# Engineering an Antibody Fv Against the Prophage CP4-57 Regulatory Protein

The target is the prophage CP4-57 regulatory protein from Pasteurellaceae.

Target sequence: MTTSEINQSPKVLRRLDTISRLGVSKSTFQDWQNPKSKRYRPEFPKKIHLGANSVGYLESEINAFIQSLADSRV

Starting Fv, numbered sequentially along each chain: VH: QVQLVESGGGVVRPGRSLRLSCAASGFDFDVYAMNWVRQAPGKGLEWVAYIQNIENRIYYRDSVKGRFTISRDDSKNTLYLQMNSLRTEDTAVYYCARNSNRYEGEYLIFHGMDVWGLGTTVTVSS VL: DIVMTQSPLSLSVTPGEPASISCRSSQSLLHSNGNTYLDWYLQKPGHSPQLLIYLASNRASGVPDRFSGSGSGTEYTLKISRVEAEDVGVYYCMQNLYVPFTFGQGTKLEIK

Here is the predicted structure of the unmutated complex.
Amino acid sequence: MTTSEINQSPKVLRRLDTISRLGVSKSTFQDWQNPKSKRYRPEFPKKIHLGANSVGYLESEINAFIQSLADSRV
Amino acid sequence: QVQLVESGGGVVRPGRSLRLSCAASGFDFDVYAMNWVRQAPGKGLEWVAYIQNIENRIYYRDSVKGRFTISRDDSKNTLYLQMNSLRTEDTAVYYCARNSNRYEGEYLIFHGMDVWGLGTTVTVSS
Amino acid sequence: DIVMTQSPLSLSVTPGEPASISCRSSQSLLHSNGNTYLDWYLQKPGHSPQLLIYLASNRASGVPDRFSGSGSGTEYTLKISRVEAEDVGVYYCMQNLYVPFTFGQGTKLEIK
């Protein structure tokens, strides 16, 4: 009998690990998510609420966002 | 209150199509994995399909691959099952069910199906 | 496909007495994340299934503590310490580690 796929769990990055992976300042990271900022990026991945005072980001979405920045290089 | 409500069941001849819907309310639909599970009359439970948008994972049992398509519209909080080329062995009550989740060790773990709908009945007969 | 085998397939219990249902998987349900992906469900007559136990031993919200799950590897047990009339129905174990996800055949619990 062939079992084909294992049920997988998405990896979640905490705020500081996310900022580190993106390689930007904390202020840039916040501005990308702030609709009132001139630097706002509506395509930036949404937060996931992990518990009462805890948030994170899906690693797959952060990696896809990084790829979208790489694809737009001039 | 957390709720799932299925619709779209009916009586059809073999070879025809039906589309099932499952309306979700009372929770943040887009962060949950969702399932269709069916139960033929007098029989046990049978998993049909799974969808998780977070990493775009979709799975089917082999007997429905190529005939059934699971999808979701997170803006409408609705899960779908498009059922084409229906067969008599597809006759069942179809439930939608939500996997619970928790954060553990840097992972979002999807586990038991903690919320189920009431089911919608599909009968395929000539 | 992972075969899930339940024993017994039916069970008749006097109220107040314990009950035990076994489930065997054709291979280990232990994930590399340390969790064992085995659930127990109860389907009361005329109702949708309801989750009792997830990840082998965790009680779902609202499930009385007379229900407990145990086991590891390929062998799992659901215990009811004192059966009540409301516990009547069909009990299913399920694995959701490997695709396709699979249920056991069910165990019908009746009151004597």

All structures and binding effects described here are computed, not measured.

## 1. Heavy-chain I54F+Y103W+Y107N with light-chain Y98D

This mutant enlarges two side chains in CDR-H2 and CDR-H3 and replaces tyrosines in CDR-H3 and CDR-L3 with smaller polar residues. The starting Fv has no reliably modelled binding mode, so its contacts are unknown. The variant is predicted to bind the target worse. Its placement is also uncertain, and the starting Fv remains the parent sequence.

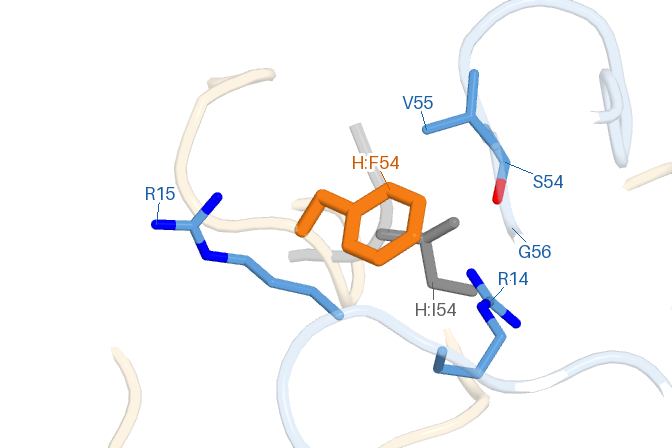
Heavy-chain I54F near target Arg14, Arg15 and Val55, with the parent overlaid on the mutant pose (old side chain gray, new orange, target residues blue). Throughout, dashed lines are the polar contacts of just the one model drawn; the discussion ignores those that don't recur across predictions.

## 2. Heavy-chain R57Y with light-chain Y37H

CDR-H2 loses a positive charge, and a CDR-L1 tyrosine becomes a smaller histidine. The computed verdict is a probable loss in affinity. No dependable contacts explain it, and neither mutation is kept.

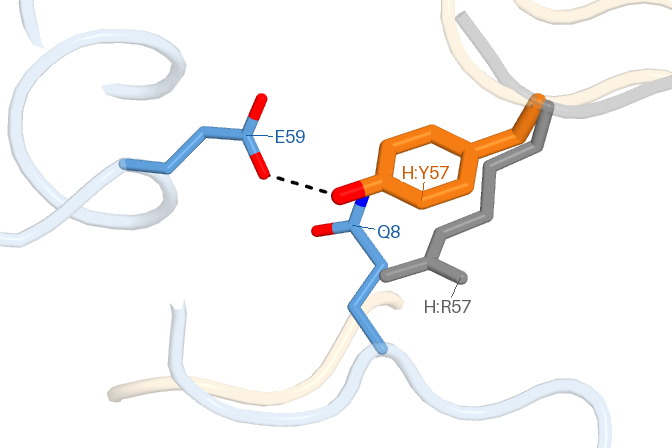
Heavy-chain R57Y near target Gln8 and Glu59, with the parent overlaid.

## 3. Heavy-chain E55G+R57K+F110R

Removing Glu55 from CDR-H2 and adding arginine to CDR-H3 make the site more positive, while R57K conserves charge. Relative to the parent sequence, the predicted interaction is neither stronger nor weaker.

Heavy-chain Lys57 forms a salt bridge with target Glu5, and Gly55 makes no lasting contact. Heavy-chain Arg110 rests against target Asn7 and hydrogen-bonds to Ser9 and the backbones of Ile6 and Asn7. Plausible contacts alone do not guarantee a gain, and the parent stays.

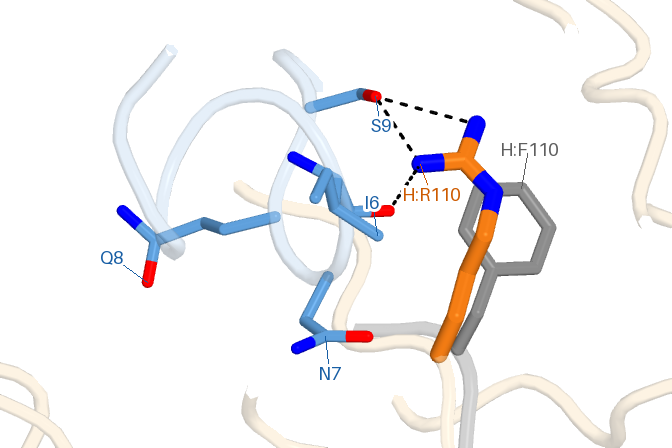
Heavy-chain F110R beside target Ile6 through Ser9, with the parent overlaid.

## 4. Heavy-chain L108H+I109S with light-chain V99H

Three aliphatic residues in CDR-H3 and CDR-L3 become polar. The variant shows reduced binding in the prediction and is dropped. Lost hydrophobic surface may be responsible, but no reliable structure supports that inference.

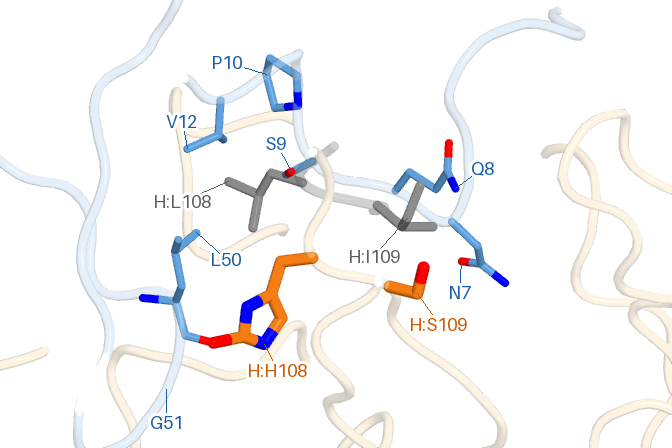
Heavy-chain L108H+I109S near target Gln8, Pro10, Val12 and Leu50.

## 5. Heavy-chain E55I+F110L with light-chain H31D

CDR-H2 loses a carboxylate, CDR-L1 gains one, and CDR-H3 gives up an aromatic ring. This mutant is modelled as a worse binder than the parent sequence. Its position is unresolved, and the mutations are set aside.

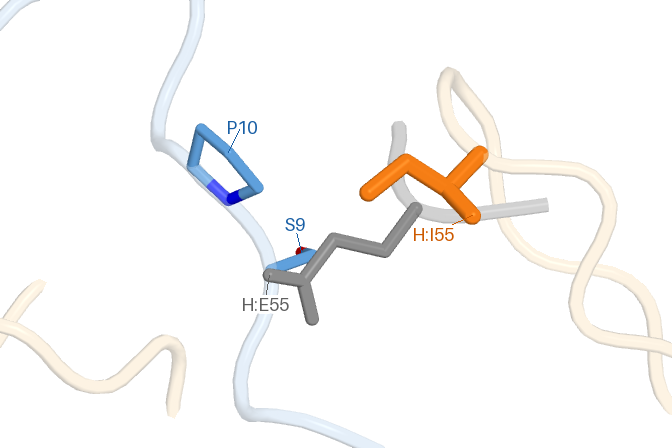
Heavy-chain E55I near target Ser9 and Pro10, with the parent overlaid.

## 6. Heavy-chain Y50F+F110N

Tyr50 in CDR-H2 loses its hydroxyl, and Phe110 in CDR-H3 becomes a small amide. The variant is expected to bind the target worse and is not retained. Either mutation could carry the cost.

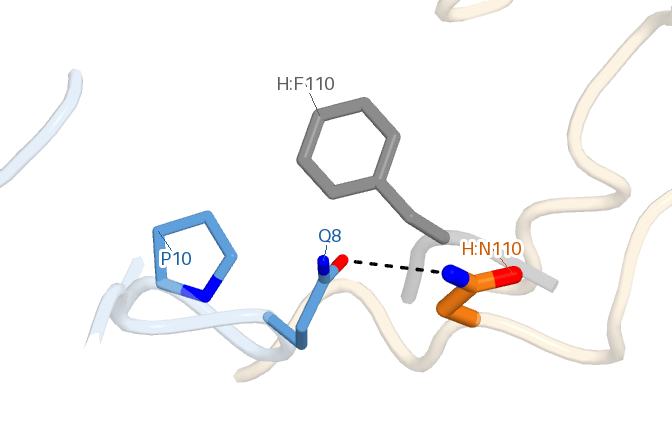
Heavy-chain F110N near target Gln8 and Pro10.

## 7. Heavy-chain E106V+L108Q

Within CDR-H3, a charged residue becomes hydrophobic and a hydrophobic one becomes polar. The prediction reads as a probable loss in affinity. The complex is too uncertain to suggest why, and the parent stands.

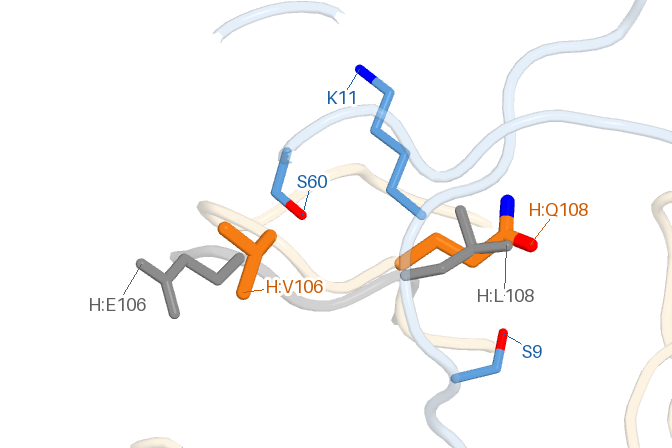
Heavy-chain E106V+L108Q near target Ser9, Lys11 and Ser60, with the parent overlaid.

## 8. Heavy-chain I54M+Y107M with light-chain F101R

Flexible methionines enter CDR-H2 and CDR-H3, and arginine replaces a CDR-L3 phenylalanine. Relative to the parent sequence, the modelled interaction is about equally strong. Neither Fv has a settled binding mode, so this tolerance says little about the interface. The parent is kept.

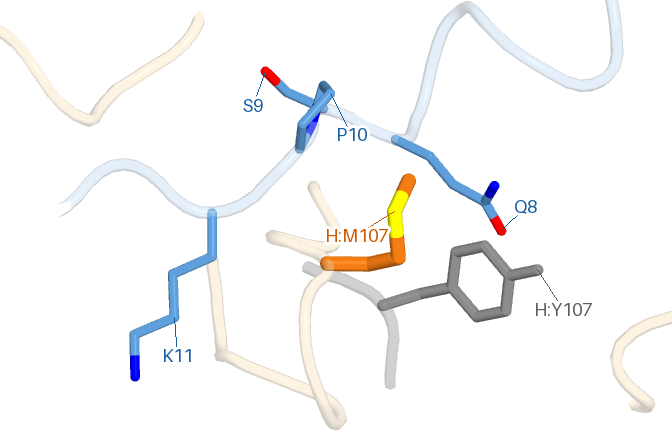
Heavy-chain Y107M beside target Gln8 through Lys11, with the parent overlaid.

## 9. Heavy-chain E55N+Y103F+L108F with light-chain V99I

CDR-H2 loses a negative charge, CDR-H3 gains two phenylalanines, and a CDR-L3 valine grows by one carbon. The variant shows reduced predicted binding and is discarded. No trustworthy contacts point to a cause.

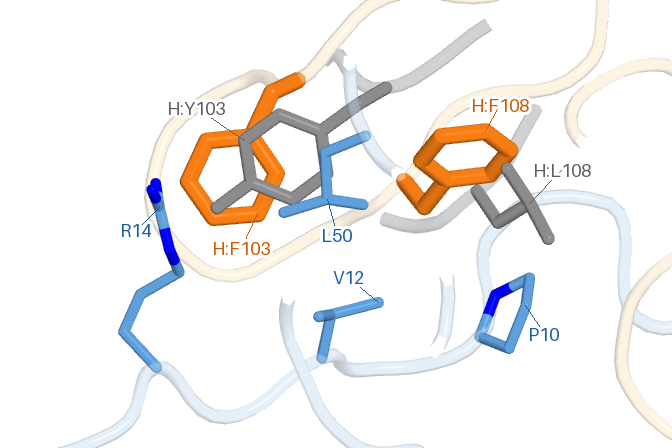
Heavy-chain Y103F+L108F near target Pro10, Val12, Arg14 and Leu50.

## 10. Heavy-chain Y59A+F110R with light-chain N33G+Y98W

Side chains are trimmed in CDR-H2 and CDR-L1, while CDR-H3 gains arginine and CDR-L3 tryptophan. The mutant is computed to be a worse binder than the parent sequence, which stays. The Arg110 contacts of mutant 3 do not reliably reappear, suggesting that they depend on the surrounding sequence.

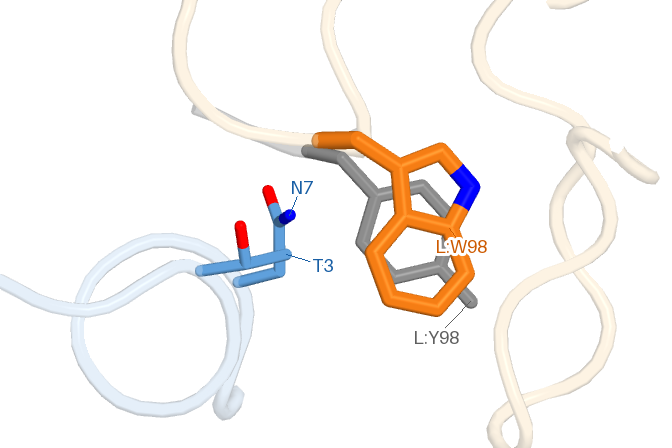
Light-chain Y98W near target Thr3 and Asn7, with the parent overlaid.

## 11. Heavy-chain I54K+R57T

These mutations move a positive charge along CDR-H2 at the expense of a hydrophobic side chain. The variant is predicted to bind the target worse and is dropped, with no clear structural explanation.

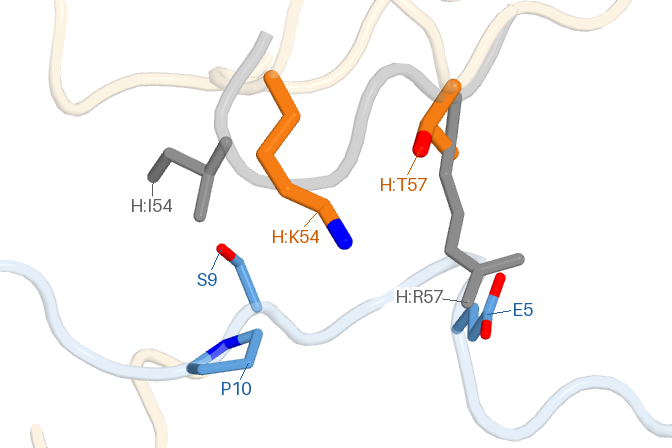
Heavy-chain I54K+R57T near target Glu5, Ser9 and Pro10, with the parent overlaid.

## 12. Heavy-chain F110P with light-chain L97Y+V99A+F101L

Proline enters CDR-H3, and three hydrophobic CDR-L3 residues change size. The computed result is probably a loss in affinity, so the parent stays. Proline restricts the backbone and removes its amide hydrogen, but its effect cannot be separated from the others.

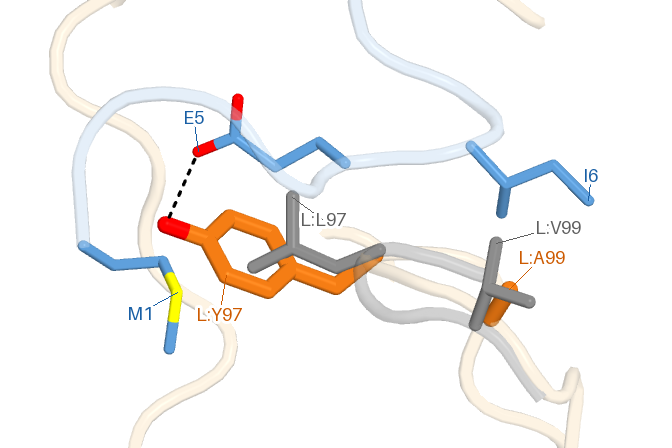
Light-chain L97Y+V99A near target Met1, Glu5 and Ile6, with the parent overlaid.

## 13. Heavy-chain E55T+Y103H+E106T with light-chain F101S

Threonines replace glutamates in CDR-H2 and CDR-H3, and aromatic side chains shrink in CDR-H3 and CDR-L3. Relative to the parent sequence, these mutations weaken the predicted interaction and are rejected. No definite binding mode emerges to explain the loss.

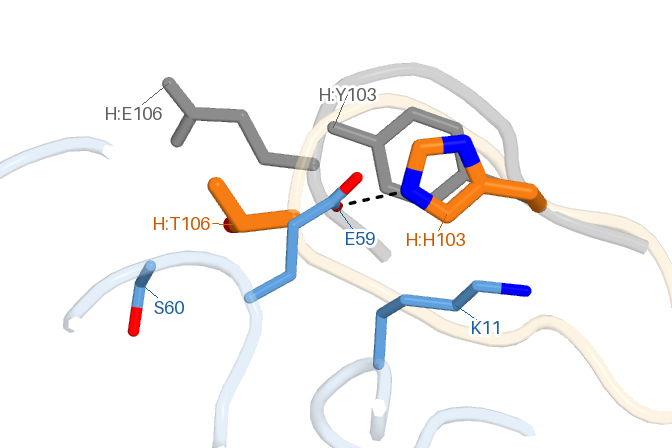
Heavy-chain Y103H+E106T near target Lys11, Glu59 and Ser60, with the parent overlaid.

## 14. Heavy-chain E55G+Y59K+E106G

The same two glutamates become glycines, and Tyr59 in CDR-H2 becomes lysine. None has assignable contacts in the parent. The variant shows greatly improved predicted binding and becomes the parent sequence.

In the now well-defined complex, heavy-chain Gly106 forms a backbone-to-backbone hydrogen bond with target Val12. Heavy-chain Lys59 lies against target Met1 and Ile6, while Gly55 only grazes target Pro10.

Glycine may let CDR-H3 approach closely enough to pair with the target backbone. Charge removal alone seems insufficient, since the mutants with valine or threonine at 106 fare worse. E55G also occurs in mutant 3 without a gain, but no mutant isolates E106G, so the credit belongs to the combination.

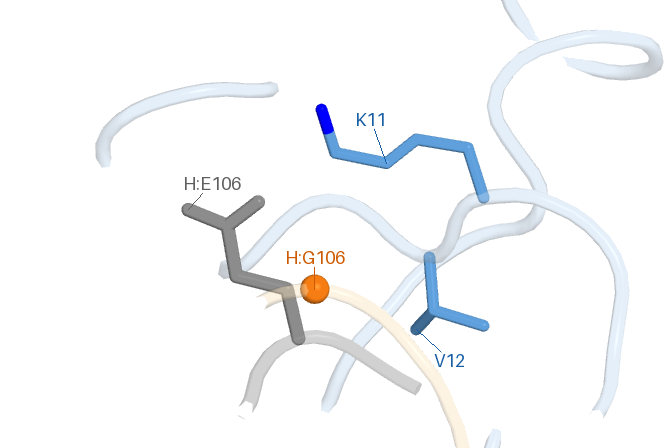
Heavy-chain E106G beside target Lys11 and Val12.

## 15. Light-chain H31N+F101Y

In the new parent, His31 of CDR-L1 touches target Ser4 and hydrogen-bonds to its backbone, while Phe101 of CDR-L3 sits against target Ile6. The mutant is modelled as a far worse binder than the parent sequence and is discarded.

Light-chain Asn31 has no persistent contact, and Tyr101 instead contacts and hydrogen-bonds to target Asn7. The complex shifts, and heavy-chain Tyr50 and Gln52 lose their hydrogen bonds to the target Ile6 backbone. Tyr50 also moves its packing from Ile6 to Asn7. New heavy-chain contacts with target Pro10 and Glu61 apparently fail to compensate.

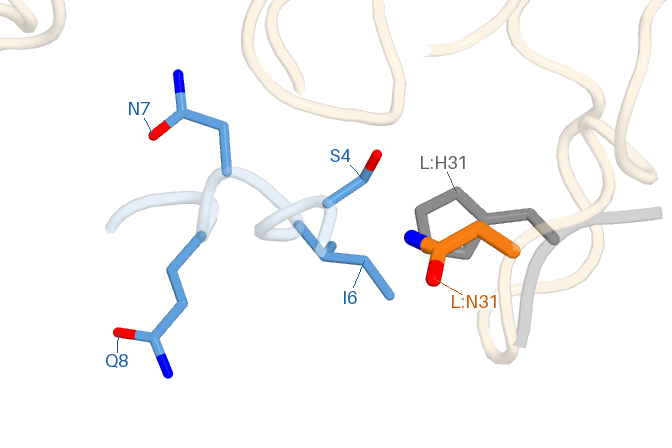
Light-chain H31N near target Ser4, Ile6, Asn7 and Gln8.

## 16. Heavy-chain N99T with light-chain H31D+A56V+F101I

Light-chain His31 and Phe101 again start against target Ser4 and Ile6, respectively. Asn99 in CDR-H3 and Ala56 in CDR-L2 make no sustained target contact. The variant is predicted to bind the target better, and all four mutations carry forward.

Light-chain Asp31 hydrogen-bonds to target Ser9, and Ile101 preserves the contact with target Ile6. The other two positions remain unengaged. As the complex shifts, heavy-chain Leu108 and Phe110 gain backbone-to-backbone hydrogen bonds with target Pro10 and Gln8, respectively, and Leu108 meets target Val12.

Heavy-chain Tyr50 and Gln52 lose the same hydrogen bonds as in mutant 15, and Lys59 leaves target Ile6. Here, the longer backbone pairing plausibly outweighs those losses. H31D also occurs in the unfavorable mutant 5, so any benefit from it may depend on context.

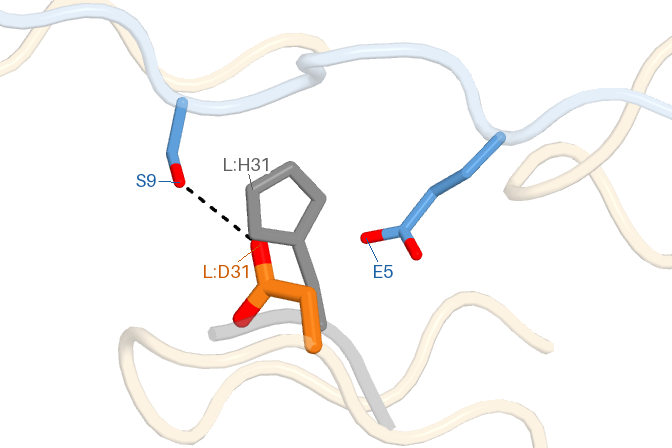
Light-chain H31D near target Glu5 and Ser9, with the parent overlaid.

## 17. Heavy-chain K59Y with light-chain P100S

Lys59 in CDR-H2, now without a stable partner, reverts to tyrosine. Pro100 in CDR-L3, which just brushes target Thr2, becomes serine. The prediction points to a probable gain in affinity, making this mutant the parent sequence.

Heavy-chain Tyr59 settles against target Ile6, while light-chain Ser100 has no consistent contact. Heavy-chain Tyr50 gains packing and a hydrogen bond with target Gln8, and heavy-chain Val31 reaches target Gly51. Contacts from heavy-chain Ile54 to target Leu58 and from light-chain Asp1 to target Thr3 disappear. An aromatic ring probably covers Ile6 better than lysine in this arrangement, although removing the proline may also help.

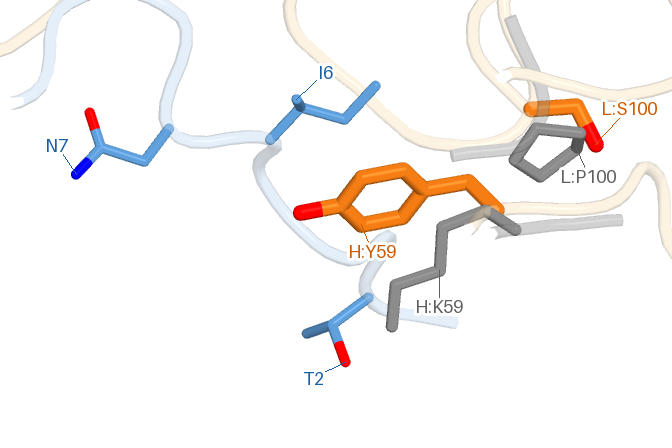
Heavy-chain K59Y and light-chain P100S near target Thr2, Ile6 and Asn7.

## 18. Heavy-chain V31D+G106D with light-chain Y98N+V99Y

Val31 of CDR-H1 rests on the target strand at His49, Leu50 and Gly51, and Gly106 of CDR-H3 pairs with target Val12. In CDR-L3, Tyr98 contacts target Thr3 and Glu5, while Val99 touches target Ser4 and Ile6 and pairs with the Ser4 backbone. Relative to the parent sequence, the mutations make the predicted interaction far weaker, and none is kept.

The Fv can no longer be placed reliably. Aspartates may be poorly suited to a close backbone approach and a partly hydrophobic strand, and the light-chain mutations may spoil the fit around target Ser4. Their individual shares are unknown.

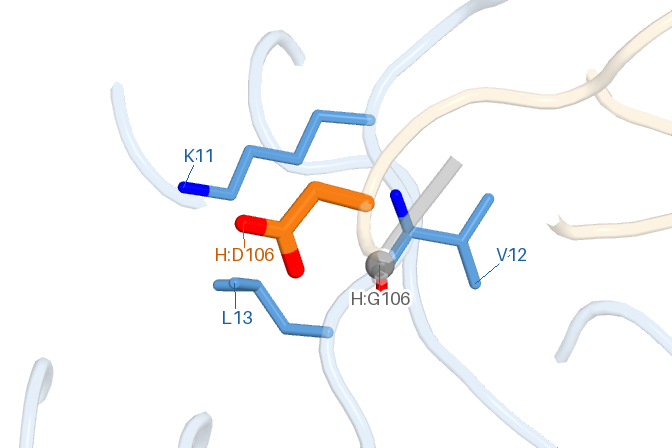
Heavy-chain G106D near target Lys11, Val12 and Leu13, with the mutant overlaid on the parent pose.

## What the predictions favor

Mutant 17 is the best design, with far better predicted binding than the start. It carries heavy-chain E55G+N99T+E106G and light-chain H31D+A56V+P100S+F101I.

Final sequence: VH: QVQLVESGGGVVRPGRSLRLSCAASGFDFDVYAMNWVRQAPGKGLEWVAYIQNIGNRIYYRDSVKGRFTISRDDSKNTLYLQMNSLRTEDTAVYYCARTSNRYEGGYLIFHGMDVWGLGTTVTVSS VL: DIVMTQSPLSLSVTPGEPASISCRSSQSLLDSNGNTYLDWYLQKPGHSPQLLIYLVSNRASGVPDRFSGSGSGTEYTLKISRVEAEDVGVYYCMQNLYVSITFGQGTKLEIK

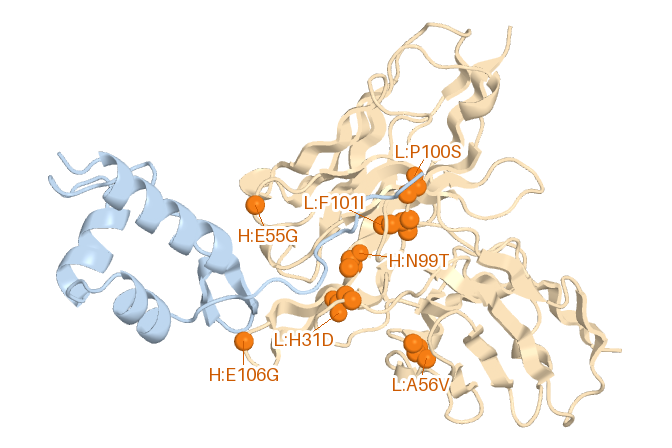
The final complex, with the target pale blue, the binder pale orange and side chains that differ from the start as orange spheres.

The predictions favor a binder that pairs with the backbone of the target's N-terminal loop. Light-chain Val99 and Leu97 pair with target Ser4 and Ile6, and heavy-chain Phe110, Leu108 and Gly106 continue along target Gln8, Pro10 and Val12. Glycine appears best suited to position 106.

Hydrophobic and aromatic side chains surround this pairing. Heavy-chain Tyr50 and Tyr59 join light-chain Val99 and Ile101 around target Ile6. Heavy-chain Val31, Ile54, Tyr103, Leu108 and Phe110 together cover target Pro10, Val12 and the strand around Leu50. Polar positions need hydrogen-bonding groups: heavy-chain Tyr50 and Gln52 for target Gln8, and light-chain Asp31, Asn33 and Tyr37 for target Ser9.

The predictions disfavor acidic or branched residues at heavy-chain 106, polar replacements for heavy-chain Val31 or Leu108, and the light-chain pair H31N+F101Y. They also favor leaving heavy-chain Tyr103 and light-chain Tyr98 and Val99 intact. Because every mutant combines several mutations, these single-position preferences remain inferences.